# Mutating a nanobody against a DUF2934 protein

The target is a bacterial DUF2934 domain-containing protein.

Target sequence: MPAKKESSRKSTAKKVASTARKTKKPDLQEFLDRVEKRAYELYQERMITGAPGDDISDWFHAENEIKKMYKL

Starting nanobody, numbered sequentially along its chain: QVQLVESGGGLVQAGGSLRLSCAASERGVLGFIIGWFRQAPGKEREFVAAIKGYKGTTDYADSVKGRFTISRDNNKNTISLQMNSLKPEDTAVYYCAAVAPFRTARRPESYGHWGQGTQVTVSS

Nothing here has been measured: all structures and outcomes are computed predictions.

## 1. Y54N, K55L and A100H

In the starting binder, our first reference, CDR2's Y54 packs against target L28, Q29 and L32, while K55 grazes Q29. CDR3's A100 rests on target D55 and hydrogen-bonds to it through the backbone. What's the likely effect of Y54N, K55L and A100H together?

Likely a loss in binding, so the reference stands. The variant has no reliable pose. Losing the aromatic ring or crowding target D55 could be responsible, but we cannot separate the mutations.

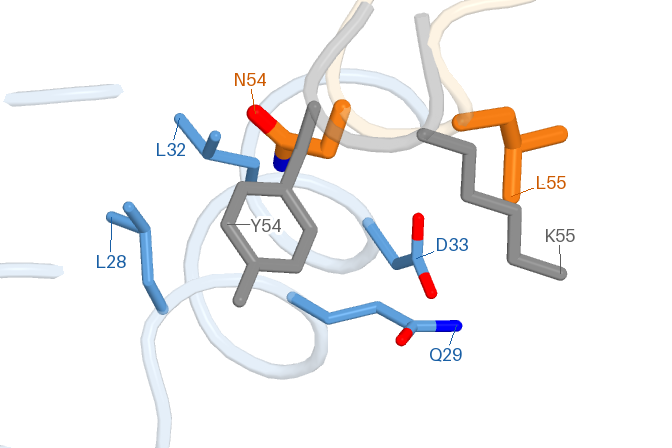
Y54N and K55L laid onto the reference pose, with old side chains in gray, new ones in orange, and target L28, Q29, L32 and D33 in blue. These views use one predicted model apiece and draw its polar contacts as dashes; only those that persist from model to model count as bonds in the text.

## 2. P101S

The binder's P101, in CDR3, lies against target E36 and W59. Is P101S likely to strengthen binding?

Yes, likely, and this variant becomes the reference. Serine trades that packing for a hydrogen bond to target E36, while framework V2 loses contact with target F60. Pairing a hydroxyl with a carboxylate may outweigh those losses in this version of the loop.

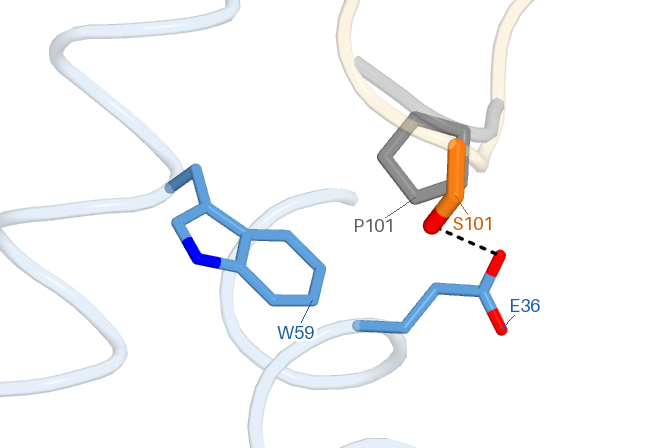
P101S beside target E36 and W59.

## 3. G28R, A100P and G112N

Binder G28 in CDR1 and G112 in CDR3 make no steady target contact, while A100 hydrogen-bonds to target D55. Would G28R, A100P and G112N hurt the binder's grip?

Yes, predicted binding weakens greatly, and we keep the reference. No dependable pose emerges. Replacing glycines and adding proline both restrict the backbone, so any of the three might disturb a loop.

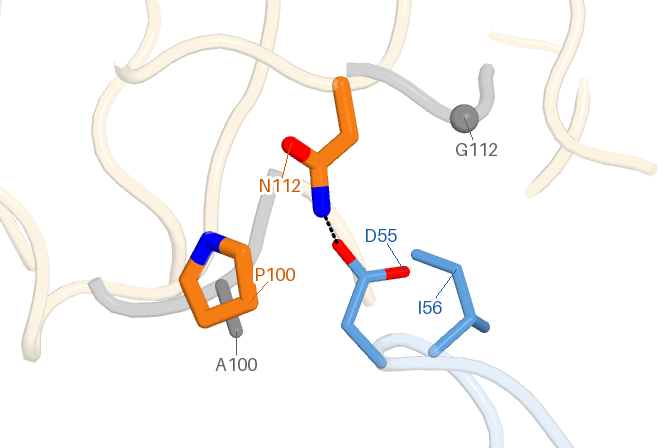
A100P and G112N with target D55 and I56.

## 4. R103K

CDR3's R103 leans on target Y43 and D55. After R103K, does the nanobody bind more or less tightly?

Less tightly, the prediction suggests, so arginine stays. Lysine keeps the positive charge and the contact with target Y43 but loses D55. Its shorter reach may not span both in this loop arrangement.

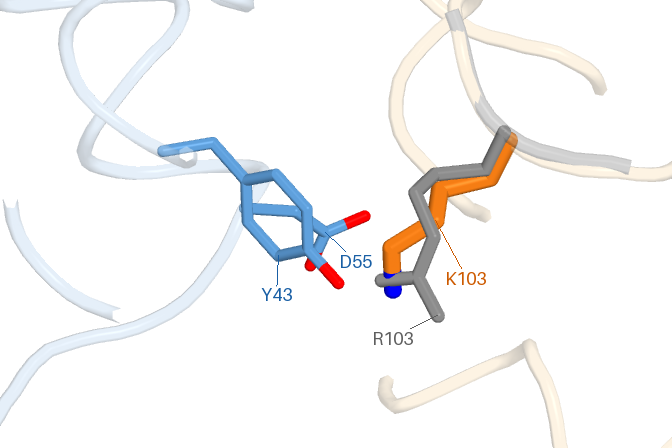
R103K beside target Y43 and D55.

## 5. V99L, R103P and H113Y

Within CDR3, V99 brushes target D55 and I56, R103 meets target Y43 and D55, and H113 hydrogen-bonds to target D54 while resting on I56. Is combining V99L, R103P and H113Y enhancing, neutral or detrimental?

Strongly detrimental to predicted affinity, so the reference holds. The binder cannot be placed reliably. Removing a positive charge and altering a hydrogen-bond partner near two target aspartates are both plausible causes.

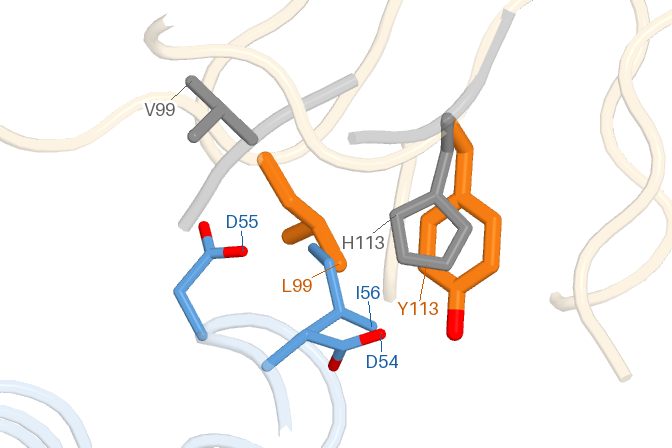
H113Y and V99L laid onto the reference pose near target D54, D55 and I56.

## 6. G112N

Return to binder G112, which has no steady partner on the target. What should we expect from G112N alone?

Likely a large loss in binding, with no trustworthy pose, so glycine stays. Contacts don't explain this, though CDR3 may need glycine's small size or backbone freedom here. This mutation could account for variant 3's loss without its two companions.

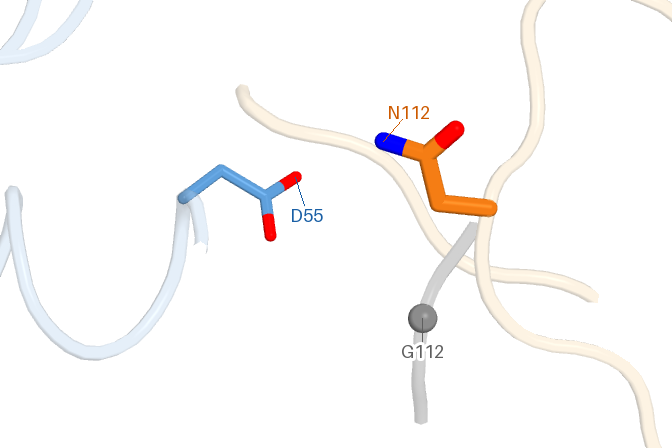
G112N shown with target D55.

## 7. F102W

CDR3's F102 nestles among target A39, Y40, Y43 and D55. Is F102W likely to strengthen binding?

No, it probably weakens it greatly, and the reference is unchanged. There is no reliable pose to inspect, but tryptophan's double ring may be too bulky for a site that accommodates phenylalanine.

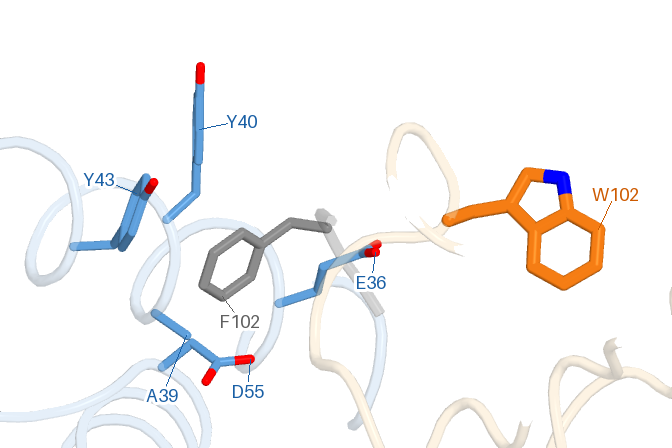
F102W laid onto the reference pose among target E36, A39, Y40, Y43 and D55.

## 8. G31S

CDR1's G31 only skims target W59. Would G31S loosen the binder's hold?

Yes, it is predicted to weaken binding, so we retain glycine. The pose becomes uncertain. Even a small side chain may crowd this spot or change the loop's preferred turn.

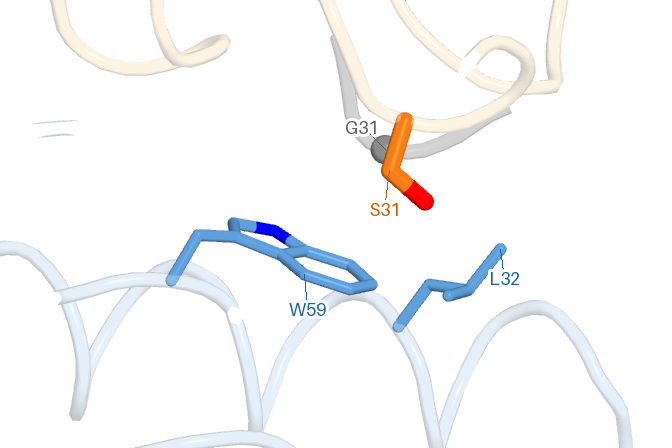
G31S near target L32 and W59.

## 9. F32L, A100P and R103K

CDR1's F32 sits against target I56 and F60. Binder A100 hydrogen-bonds to target D55, and R103 contacts target Y43 and D55. After F32L, A100P and R103K, is binding tighter or looser?

Tighter, by prediction, and all three enter the reference. Binder L32 now meets target I56 and W59. P100 loses the hydrogen bond, consistent with proline's missing amide hydrogen, but packs against target D55, I56 and W59. K103 keeps both partners and forms a salt bridge with target D55, which binder F102 no longer touches.

Notice that A100P and R103K each appeared in a losing variant. The three may fit together better than apart, and none can take sole credit.

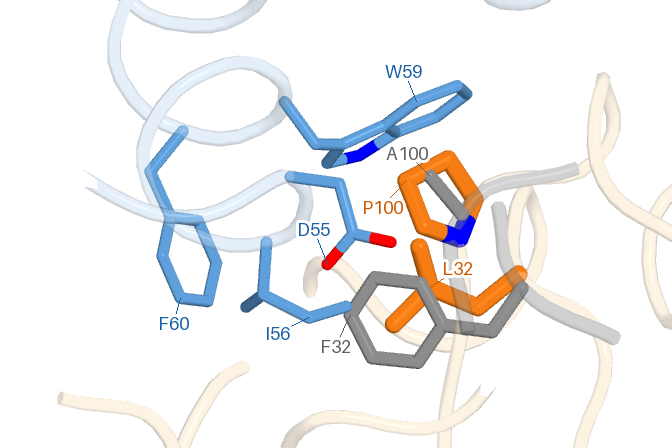
A100P and F32L with target D55, I56, W59 and F60.

## 10. G28T, G31F and K103R

Binder G28 now grazes target F60, G31 lightly touches target L32 and W59, and K103 contacts target Y43 and pairs with D55. How would you classify G28T, G31F and K103R together: enhancing, neutral or detrimental?

Severely detrimental to modelled affinity, so none is kept. Neither T28 nor F31 finds a steady contact, and R103 retains the salt bridge but loses target Y43. Binder L32 leaves target I56, while F102 exchanges target E36 for D55. Replacing the glycines may distort CDR1, although arginine could contribute to the loss too.

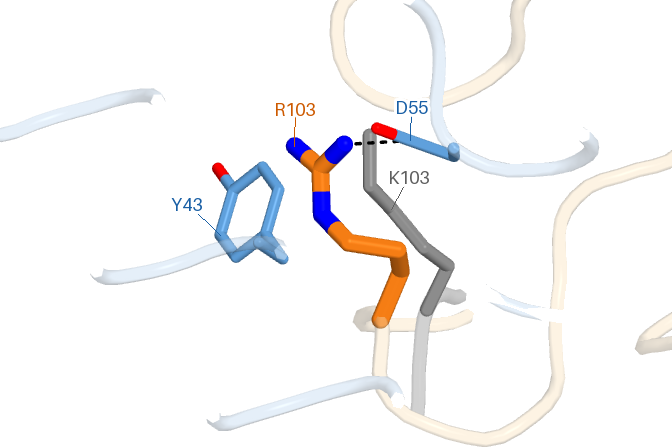
K103R beside target Y43 and D55.

## 11. G31N, A98G and F102T

Binder G31 skims target L32 and W59, CDR3's A98 brushes target I56, and F102 lies against target E36, A39, Y40 and Y43. What's the likely effect of G31N, A98G and F102T?

Likely a steep loss in binding, leaving the reference in place. No convincing pose remains. Threonine presumably cannot fill the ring's space, but position 31 has already proved sensitive, so the cause is unresolved.

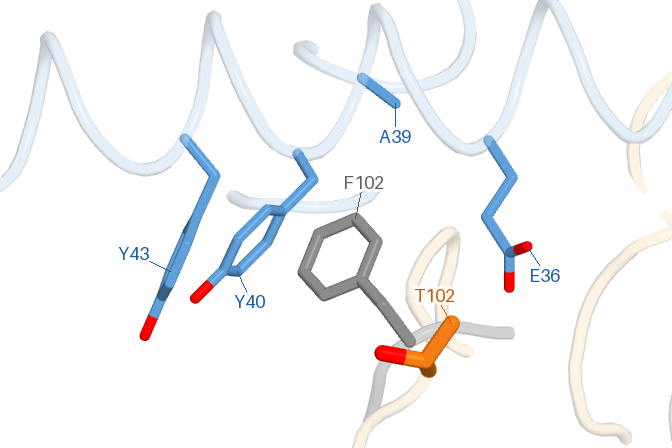
F102T laid onto the reference pose among target E36, A39, Y40 and Y43.

## 12. E26Q

CDR1's E26 makes no lasting contact with the target. Is E26Q likely to strengthen binding?

No, it is probably neutral, and we keep glutamate. Glutamine finds no steady partner either, which suggests that this charge matters little to the interface.

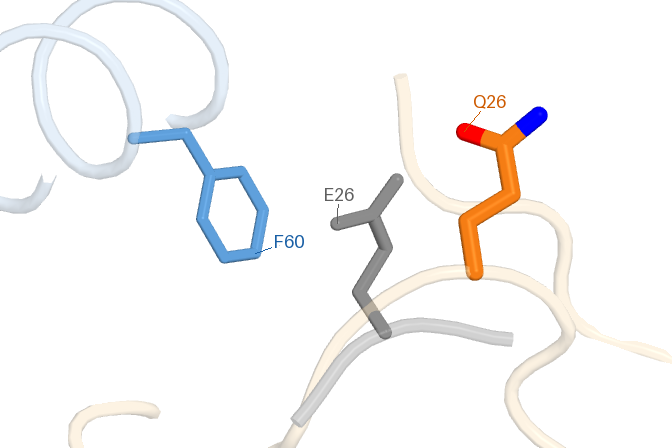
E26Q shown with target F60.

## 13. S101P

Binder S101 hydrogen-bonds to target E36. Would restoring proline with S101P hurt the grip?

No, it is expected to improve it, giving us a new reference. Proline again packs against target E36 and W59, while binder F102 loses its contact with E36. This reverses the preference in variant 2. With proline now at position 100, a second one may stiffen the loop in a suitable shape, so a residue's value seems to depend on its neighbors.

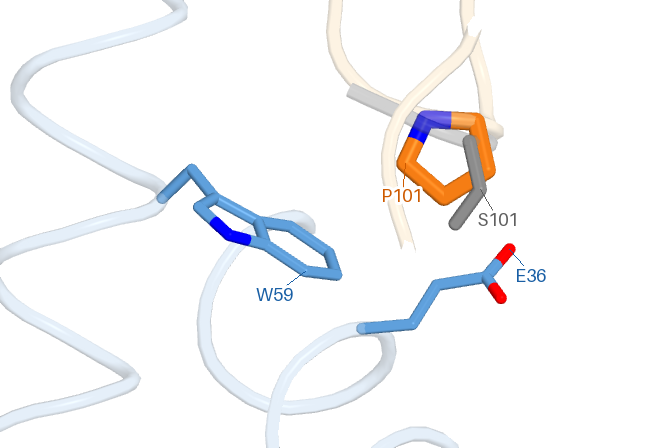
S101P beside target E36 and W59.

## 14. L32F

The binder's L32 rests on target I56 and W59. After L32F, does the nanobody bind more or less tightly?

Far less tightly, according to the prediction, so leucine stays. Phenylalanine adds target F60 to those contacts, and binder F102 regains target D55. However, binder R27 loses its packing against target F60, and binder L30 leaves target L28 and L32. The larger ring may gain locally while displacing the rest of CDR1.

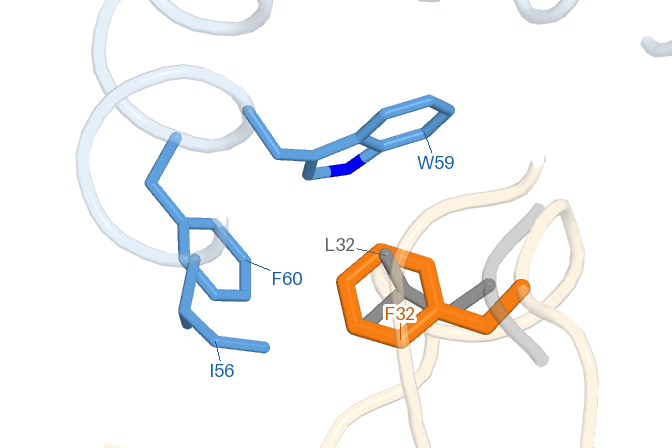
Binder L32F with target I56, W59 and F60.

## 15. V99T

Binder V99 makes only glancing contact with target D55 and I56. Is V99T enhancing, neutral or detrimental?

Enhancing for computed affinity, and it joins the reference. Threonine merely grazes target I56, so contacts don't explain the gain. A polar side chain of similar shape may better suit the surroundings of target D55.

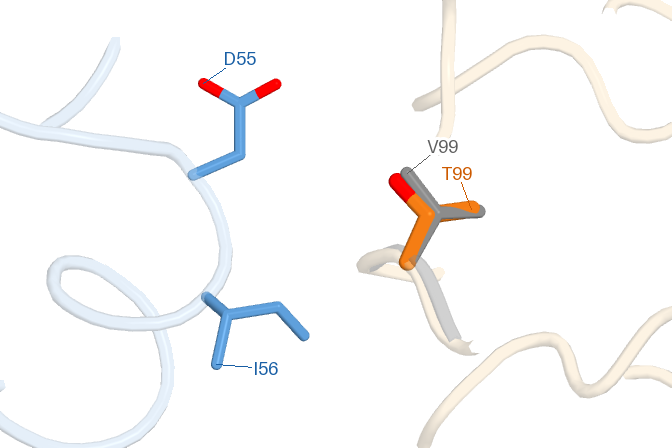
V99T near target D55 and I56.

## 16. R27H, G28V and L30K

CDR1's R27 packs against target F60, forms a salt bridge with E63 and hydrogen-bonds to N64, despite the target's positive K67 nearby. Binder G28 brushes target F60, and L30 lies against target L28 and L32. What's the likely effect of R27H, G28V and L30K?

Likely a large loss in binding, and the reference stands. V28 packs against target F60, but H27 scarcely reaches target E63 and K30 keeps only target L28. Losing arginine's polar interactions and putting a charge on a hydrophobic patch are both plausible costs.

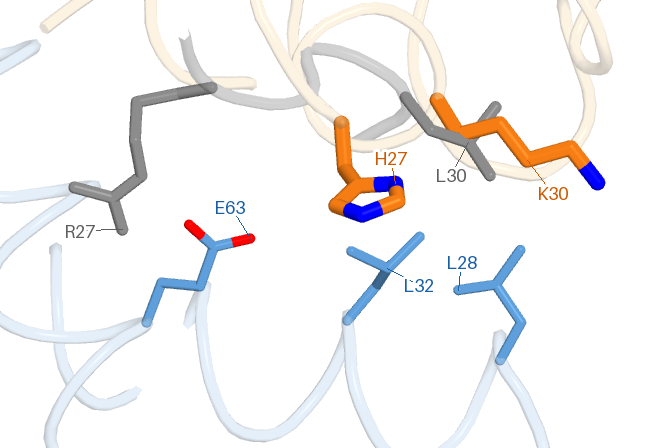
R27H and L30K near target L28, L32 and E63, with the reference binder laid onto the variant's pose.

## What the target wants

The best design is variant 15, which carries F32L, V99T, A100P and R103K. It has a confidently modelled interface and is predicted to bind far better than the start.

Final sequence: QVQLVESGGGLVQAGGSLRLSCAASERGVLGLIIGWFRQAPGKEREFVAAIKGYKGTTDYADSVKGRFTISRDNNKNTISLQMNSLKPEDTAVYYCAATPPFKTARRPESYGHWGQGTQVTVSS

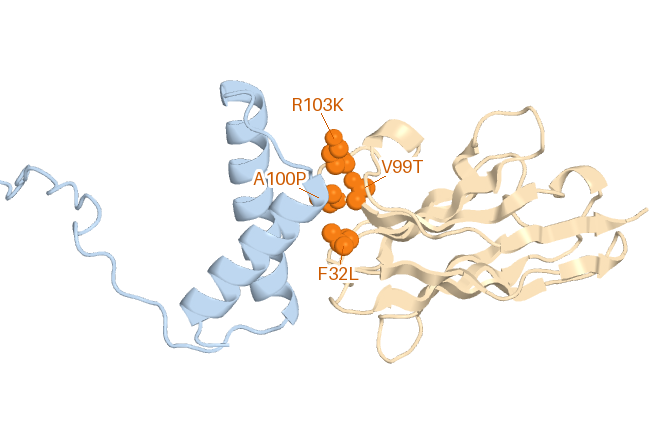
The final complex, with the target in pale blue, the binder in pale orange and side chains that differ from the start as orange spheres.

The predictions favor hydrophobic side chains of the appropriate size against the target's helices. Binder F102 fits against target A39, Y40 and Y43, while L30 and Y54 cover target L28 and L32. Binder L32, P100 and P101 gather around target W59, with proline preferred at 101 only after the changes at 32, 100 and 103. Framework V2 rests on target F60.

Around that core, the favored design pairs positive side chains with target acids, R27 with E63 and K103 with D55, although the choice of lysine over arginine at 103 appears to depend on context. Small, polar threonine is preferred to valine at 99.

The predictions argue against enlarging binder L32 to phenylalanine or F102 to tryptophan, and against replacing the glycines at 31 and 112, even though those glycines touch the target little or not at all.